Nanobody replacements against a carrier domain-containing protein

The target, a carrier domain-containing protein from Candidatus Anaerobiospirillum pullistercoris, possibly just one domain of it: MVTANDALALLQQIGRSDITITDQSLMSEGKLNSIDIMDLVGAIESKYNCIIDAELIDVECFESCDAIAKFIDKVLA

The starting binder, a nanobody (VHH) of 120 residues: QVQLQESGGGLVQPGGSLRLSCAASGSIDGLIVEGWYRQDPGKGRELVALINDDGRLIYAGSVKGRFTISRDNAKNTVYLEMSSLKPEDTAVYYCNAVKEDDGGDYEDFWGQGTQVTVSS

The site on the target comprises the helical residues M27, S34, I35, I37, M38, V41, E45, A54, E55, L56, V59 and E60, together with the loop residues I52, I57 and D58. Numbering is sequential along each chain and follows no antibody scheme. Binding is judged from the interfaces of predicted structures, so structures and outcomes alike are computed, not measured. Each round makes replacements in the template, the best design so far, and is compared with it. The first template is the starting nanobody, which cannot be placed reliably on the target.

Round 1 combines L to M at position 57, in CDR2, with Y to W at position 106, in CDR3. Predicted affinity is essentially unchanged. In the variant, binder M57 grazes target A54 and the indole ring of W106 rests on target I35. These nonpolar contacts bring no evident benefit as a pair, and neither replacement is kept.

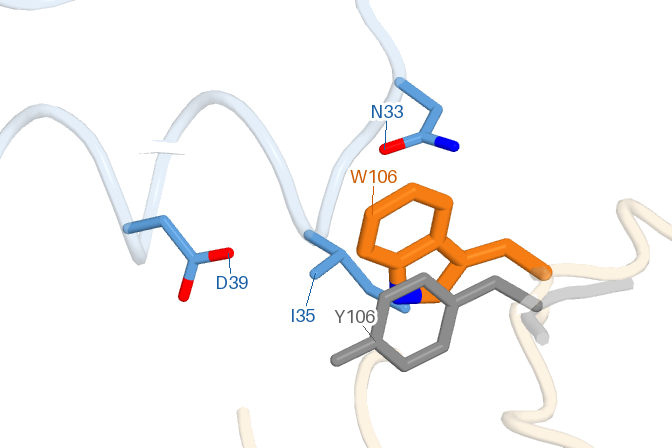
Y to W at position 106 near target N33, I35 and D39, with the old side chain in gray, the new one in orange and target residues in blue. Here and below, any dashes link polar atoms that lie close in one sampled model; only those that persist from model to model count as bonds in the text.

Round 2 makes two CDR2 replacements, L to T at position 50 and I to M at position 58. Computed binding goes down. Threonine is smaller and more polar than leucine, and methionine is more flexible than isoleucine, but neither design has a dependable placement from which to assign a cause. The template stands.

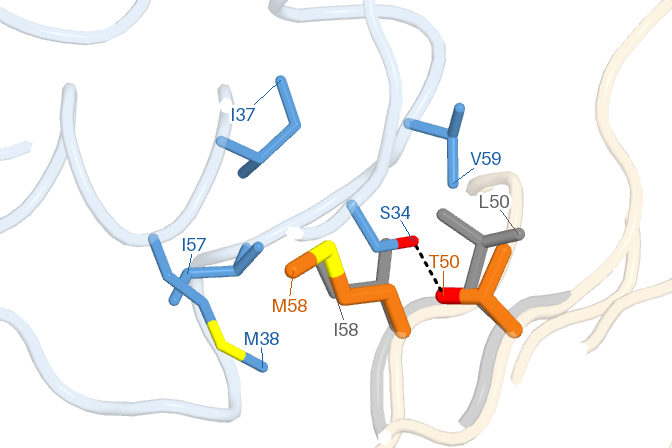
I to M at position 58 and L to T at position 50, with the old binder superposed on the new pose, beside target S34, I37, M38, I57 and V59.

Round 3 tests D to S at position 29, in CDR1, and the variant is predicted to bind about as well as the template. Removing this negative charge leaves the binding mode unresolved, and D29 is retained.

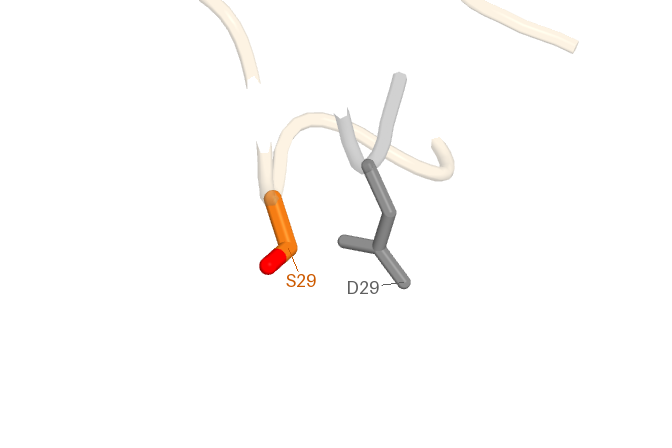
D to S at position 29, with no target residue close enough to be drawn.

In round 4, D to T at position 108, in CDR3, leaves computed binding level. The neutral threonine finds no consistent partner on the target, and it is not carried forward.

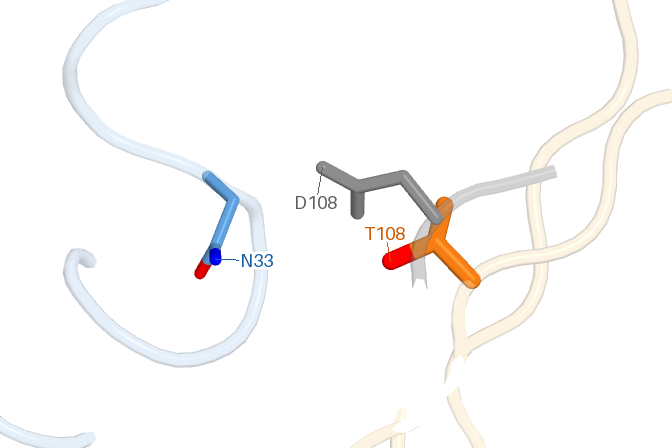
D to T at position 108, shown with target N33.

Round 5 tries D to R at position 108, which is predicted to impair binding. Since a small neutral residue is tolerated here, the length or positive charge of arginine may be responsible, although the placement is too uncertain to confirm this. The aspartate stays.

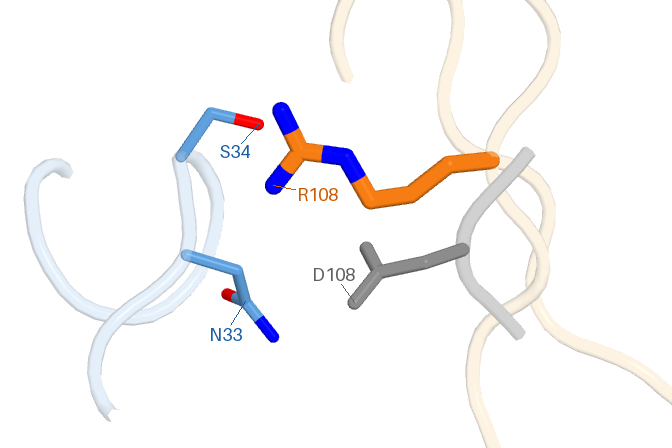
D to R at position 108, shown with target N33 and S34.

Round 6 introduces V to H at position 33, in CDR1. Predicted affinity falls. A polar ring may suit this position less well than a compact aliphatic group, but there are no trustworthy contacts to compare, and the template keeps its valine.

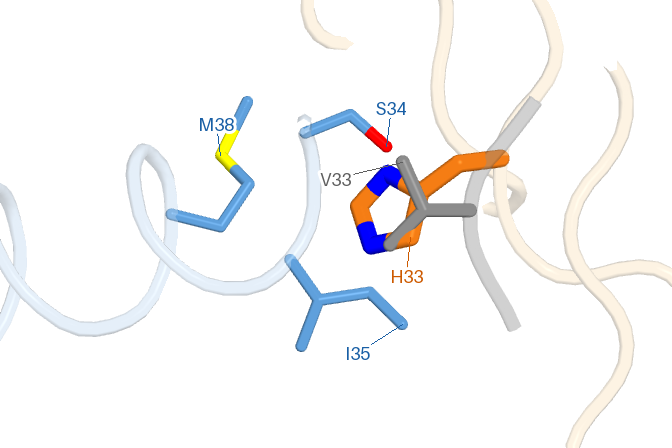
V to H at position 33, beside target S34, I35 and M38.

Round 7 makes R to E at position 56, in CDR2, with no appreciable change in computed binding. The glutamate only brushes target M38. A charge reversal in a template that lacks a settled binding mode says little about what this position prefers, and R56 remains.

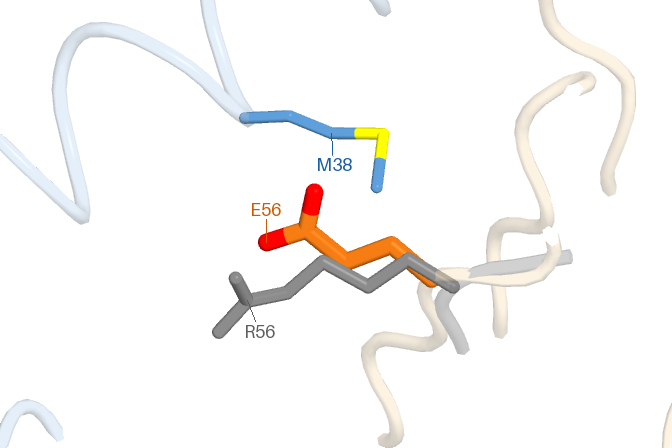
R to E at position 56, with the old binder superposed on the new pose, near target M38.

Round 8 tests L to I at position 31, in CDR1, and the variant is predicted to bind more tightly. Binder I31 makes no persistent contact with the target, so direct contacts do not explain the gain. Isoleucine branches closer to the backbone than leucine does and may influence the shape of the loop. This variant becomes the template, and its modelled interface is defined well enough to describe.

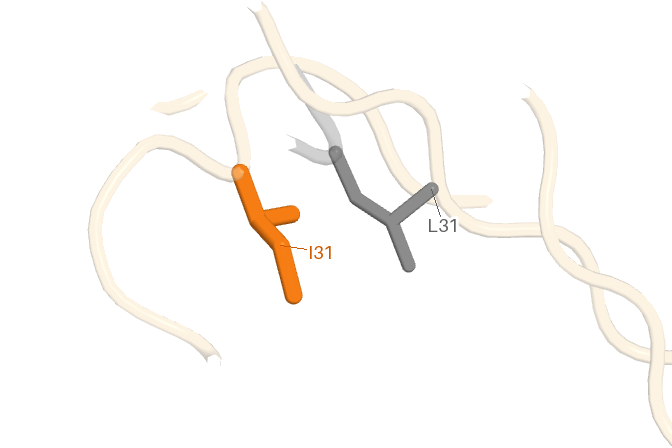
L to I at position 31, with no target residue close enough to be drawn.

Round 9 pairs V to I at position 33 with I to M at position 51, in CDR2. Predicted affinity rises. Binder V33 lies against target I35 and M38, and the longer I33 keeps these contacts while also reaching target S34. Position 51 only skims target M38 with either side chain, and binder I32 loses its contact with target I35. Fuller nonpolar packing at position 33 is a plausible explanation, but the two replacements are not separated here. Both enter the template.

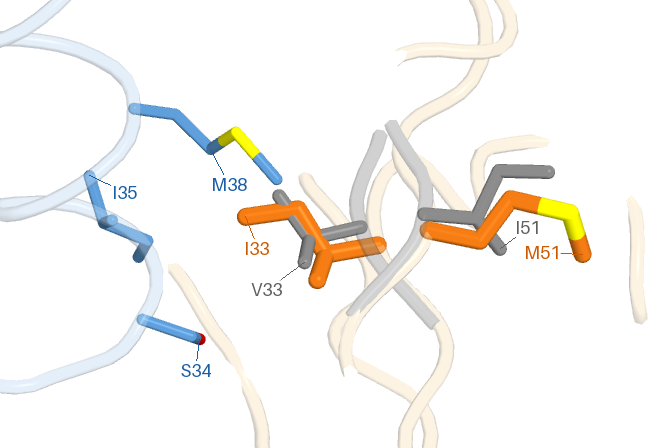
V to I at position 33 and I to M at position 51, with target S34, I35 and M38.

In round 10, L to I at position 50 is predicted to boost binding substantially. The leucine sits against target S34 and M38, and the isoleucine additionally touches target I37, while binder L47 gives up its contact with target V59. The two side chains have the same size and similar hydrophobicity, so the gain probably reflects a better fit of shape to the target helix. Threonine shares the branching of isoleucine and was part of the unfavorable pair in round 2, which hints that nonpolar bulk matters too. I50 is carried forward.

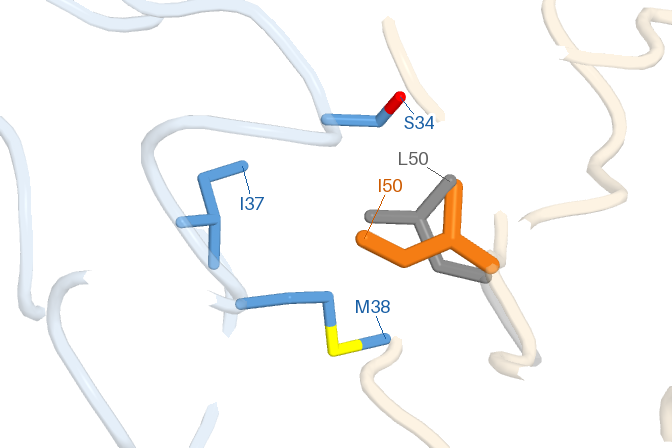
L to I at position 50, against target S34, I37 and M38.

Round 11 combines I to V at position 33 with R to S at position 56. Computed binding goes down sharply. In the template, binder I33 covers target S34, I35 and M38, while R56 lies along target M38 and V41 and forms a salt bridge with target E45. The variant can no longer be positioned reliably. Valine has less reach, and serine offers neither a long aliphatic stem nor a charge, so either replacement could contribute. Both are discarded.

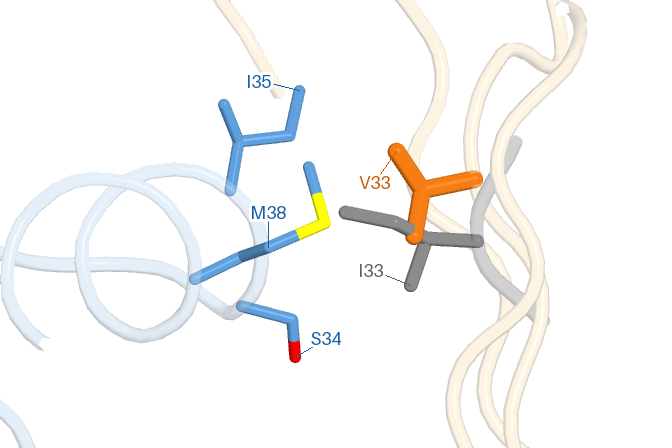
I to V at position 33, beside target S34, I35 and M38.

Round 12 makes Y to W at position 59, in CDR2, and the variant is predicted to bind far more weakly. The main-chain hydrogen bond between this residue and target V59 survives, but the surrounding contacts shift. Binder I50 loses target I37, and binder I58 trades target D58 for I37. Binder L47 meets target V59 again, and binder K64 gains a salt bridge with target D58. The larger ring may disturb the seating of CDR2 indirectly, in a way the new contacts do not offset. The tyrosine is kept.

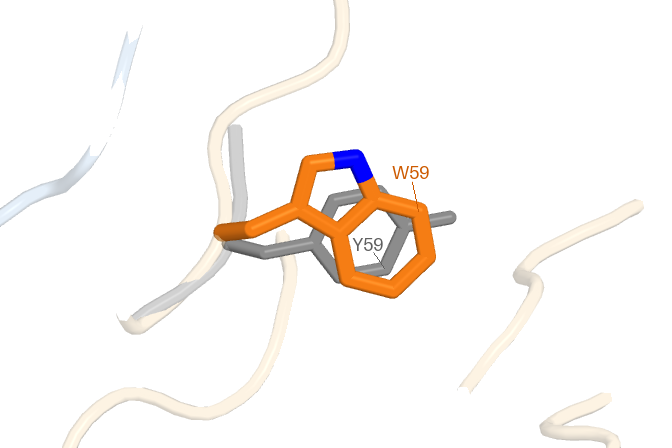
Y to W at position 59, with no target residue close enough to be drawn.

Round 13 tests L to T at position 57, which is predicted to improve binding. The leucine makes only marginal contact with target I57, and the threonine has no regular partner, so the contacts do not account for the result. A small polar residue that favors extended backbone may suit this stretch of CDR2. T57 joins the template.

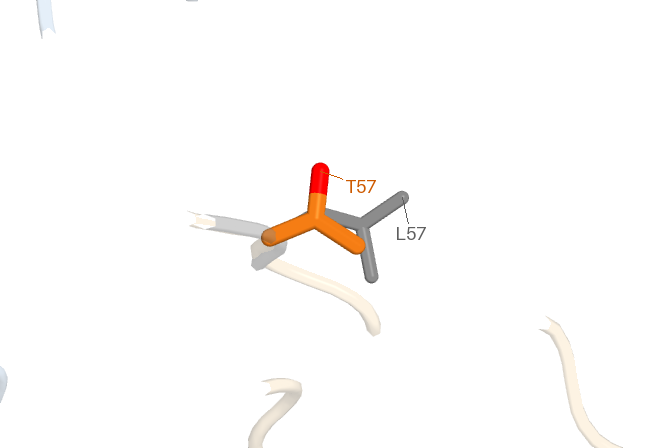
L to T at position 57, with no target residue close enough to be drawn.

In round 14, with I to T at position 33, predicted affinity falls steeply. Threonine forms a hydrogen bond to target S34 but gives up the packing of isoleucine against target S34, I35 and M38, and binder I32 regains contact with target I35. The hydrogen bond appears to be a poor exchange for nonpolar coverage, in keeping with the result for histidine in round 6. The template retains I33.

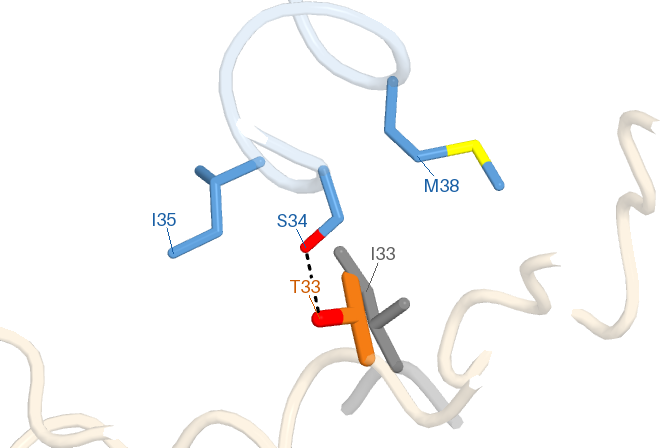
I to T at position 33, beside target S34, I35 and M38.

Round 15 introduces I to L at position 58 and is predicted to diminish binding greatly. The isoleucine spans target M38, I57, D58 and V59, linking the helix to the loop region. Leucine keeps target I57 and V59 and reaches target F62, but loses M38 and D58. As at position 50, the place where the side chain branches seems to matter, and the replacement is dropped.

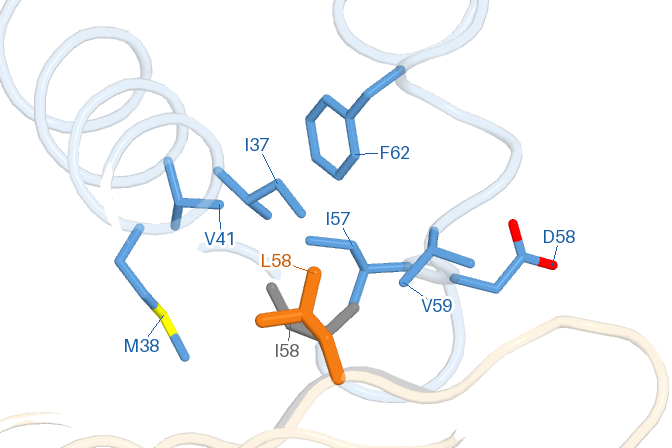
I to L at position 58, among target I37, M38, V41, I57, D58, V59 and F62.

Round 16 joins R to L at position 56 with Y to H at position 106. Computed binding goes down. Binder R56 rests on target V41 and pairs with target E45, whereas leucine contacts target M38 and cannot form the salt bridge. Either ring at position 106 lies on target I35. The lost charge pair is the more visible change, but the smaller, more polar histidine may also contribute. The template is unchanged.

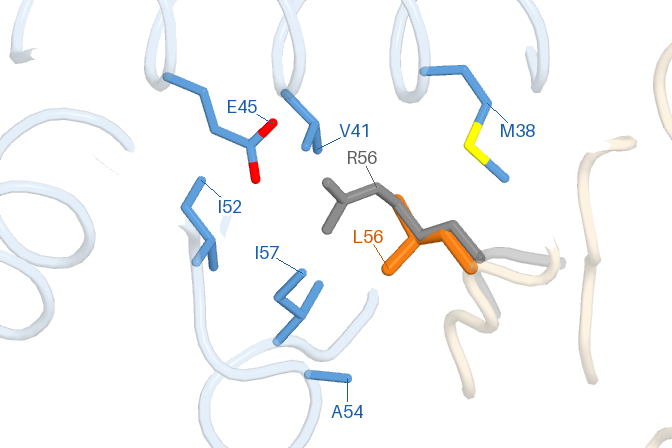
R to L at position 56, near target M38, V41, E45, I52, A54 and I57.

Round 17 combines M to I at position 51 with T to P at position 57, and the variant is predicted to bind much more weakly. Position 51 still just grazes target M38, and position 57 still has no lasting contact, but the adjacent binder I58 loses target D58 and V59. Proline restricts the backbone and lacks an amide hydrogen, so it may displace its neighbor, though a role for position 51 cannot be excluded. Neither replacement is adopted.

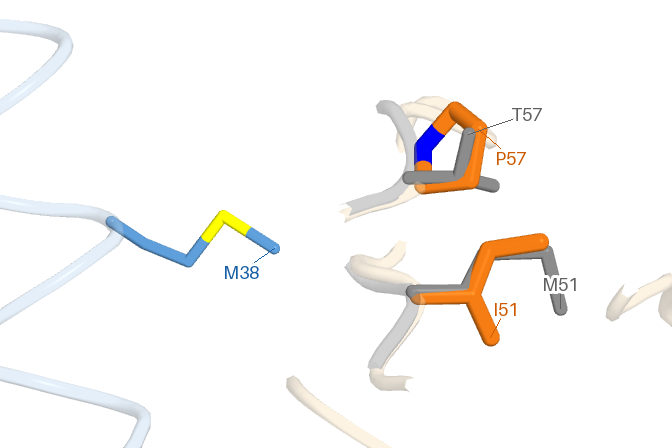
M to I at position 51 and T to P at position 57, with target M38.

Round 18 tests I to F at position 58. Predicted affinity falls by a wide margin. The ring keeps target M38 and I57 and adds I37 and V41, but loses D58 and V59. Binder R56 leaves target V41 and gains a hydrogen bond to the backbone of target I52, while binder K64 forms a salt bridge with target D58. The bulky ring seems to rearrange the interface, and it shares with leucine the loss of packing against target D58. Binder I58 stays.

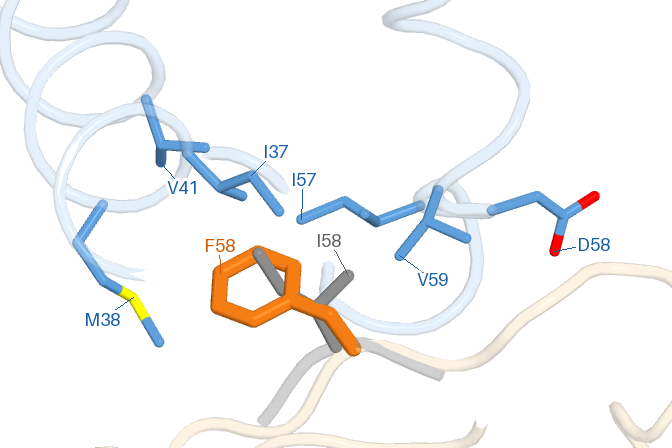
I to F at position 58, among target I37, M38, V41, I57, D58 and V59.

The best design overall is the template from round 13: QVQLQESGGGLVQPGGSLRLSCAASGSIDGIIIEGWYRQDPGKGRELVAIMNDDGRTIYAGSVKGRFTISRDNAKNTVYLEMSSLKPEDTAVYYCNAVKEDDGGDYEDFWGQGTQVTVSS

It carries L to I at position 31, V to I at position 33, L to I at position 50, I to M at position 51 and L to T at position 57. It is predicted to bind far more tightly than the starting nanobody, and its interface is modelled with confidence.

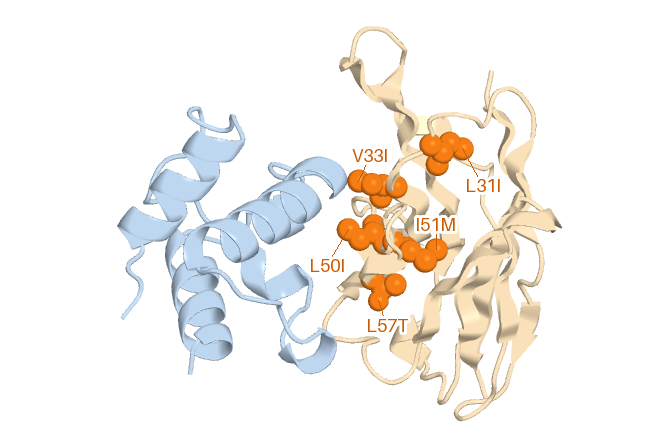
The whole final complex, with the target in pale blue, the binder in pale orange and the side chains that differ from the start as orange spheres.

The predictions favor closely fitted nonpolar side chains around target M38, with isoleucine at binder positions 33, 50 and 58. Binder I33 covers target S34, I35 and M38, binder I50 covers S34, I37 and M38, and binder I58 bridges from M38 to I57, D58 and V59. Binder N52 also lies on target M38, and V98 and Y106 lie on target I35. Polar contacts border this core. Binder R56 pairs with target E45, the backbone of binder Y59 bonds to that of target V59, and in the framework the backbone of G61 bonds to target E60 while K64 bonds to the backbone of target A54, E55 and I57. Binder N52, G61, K64 and V98 are never varied, and the support for R56 comes from paired replacements.

Away from direct contact, the predictions favor isoleucine at binder position 31 and threonine at 57. They disfavor polar residues at 33, leucine at 50, leucine or phenylalanine at 58, tryptophan at 59 and, in the starting design, arginine at 108. Proline at 57 and the loss of arginine at 56 are also suspect, though each is seen to lower computed binding only alongside another replacement. At this modelled site, exact side-chain shape appears to count for more than added bulk or an extra polar bond.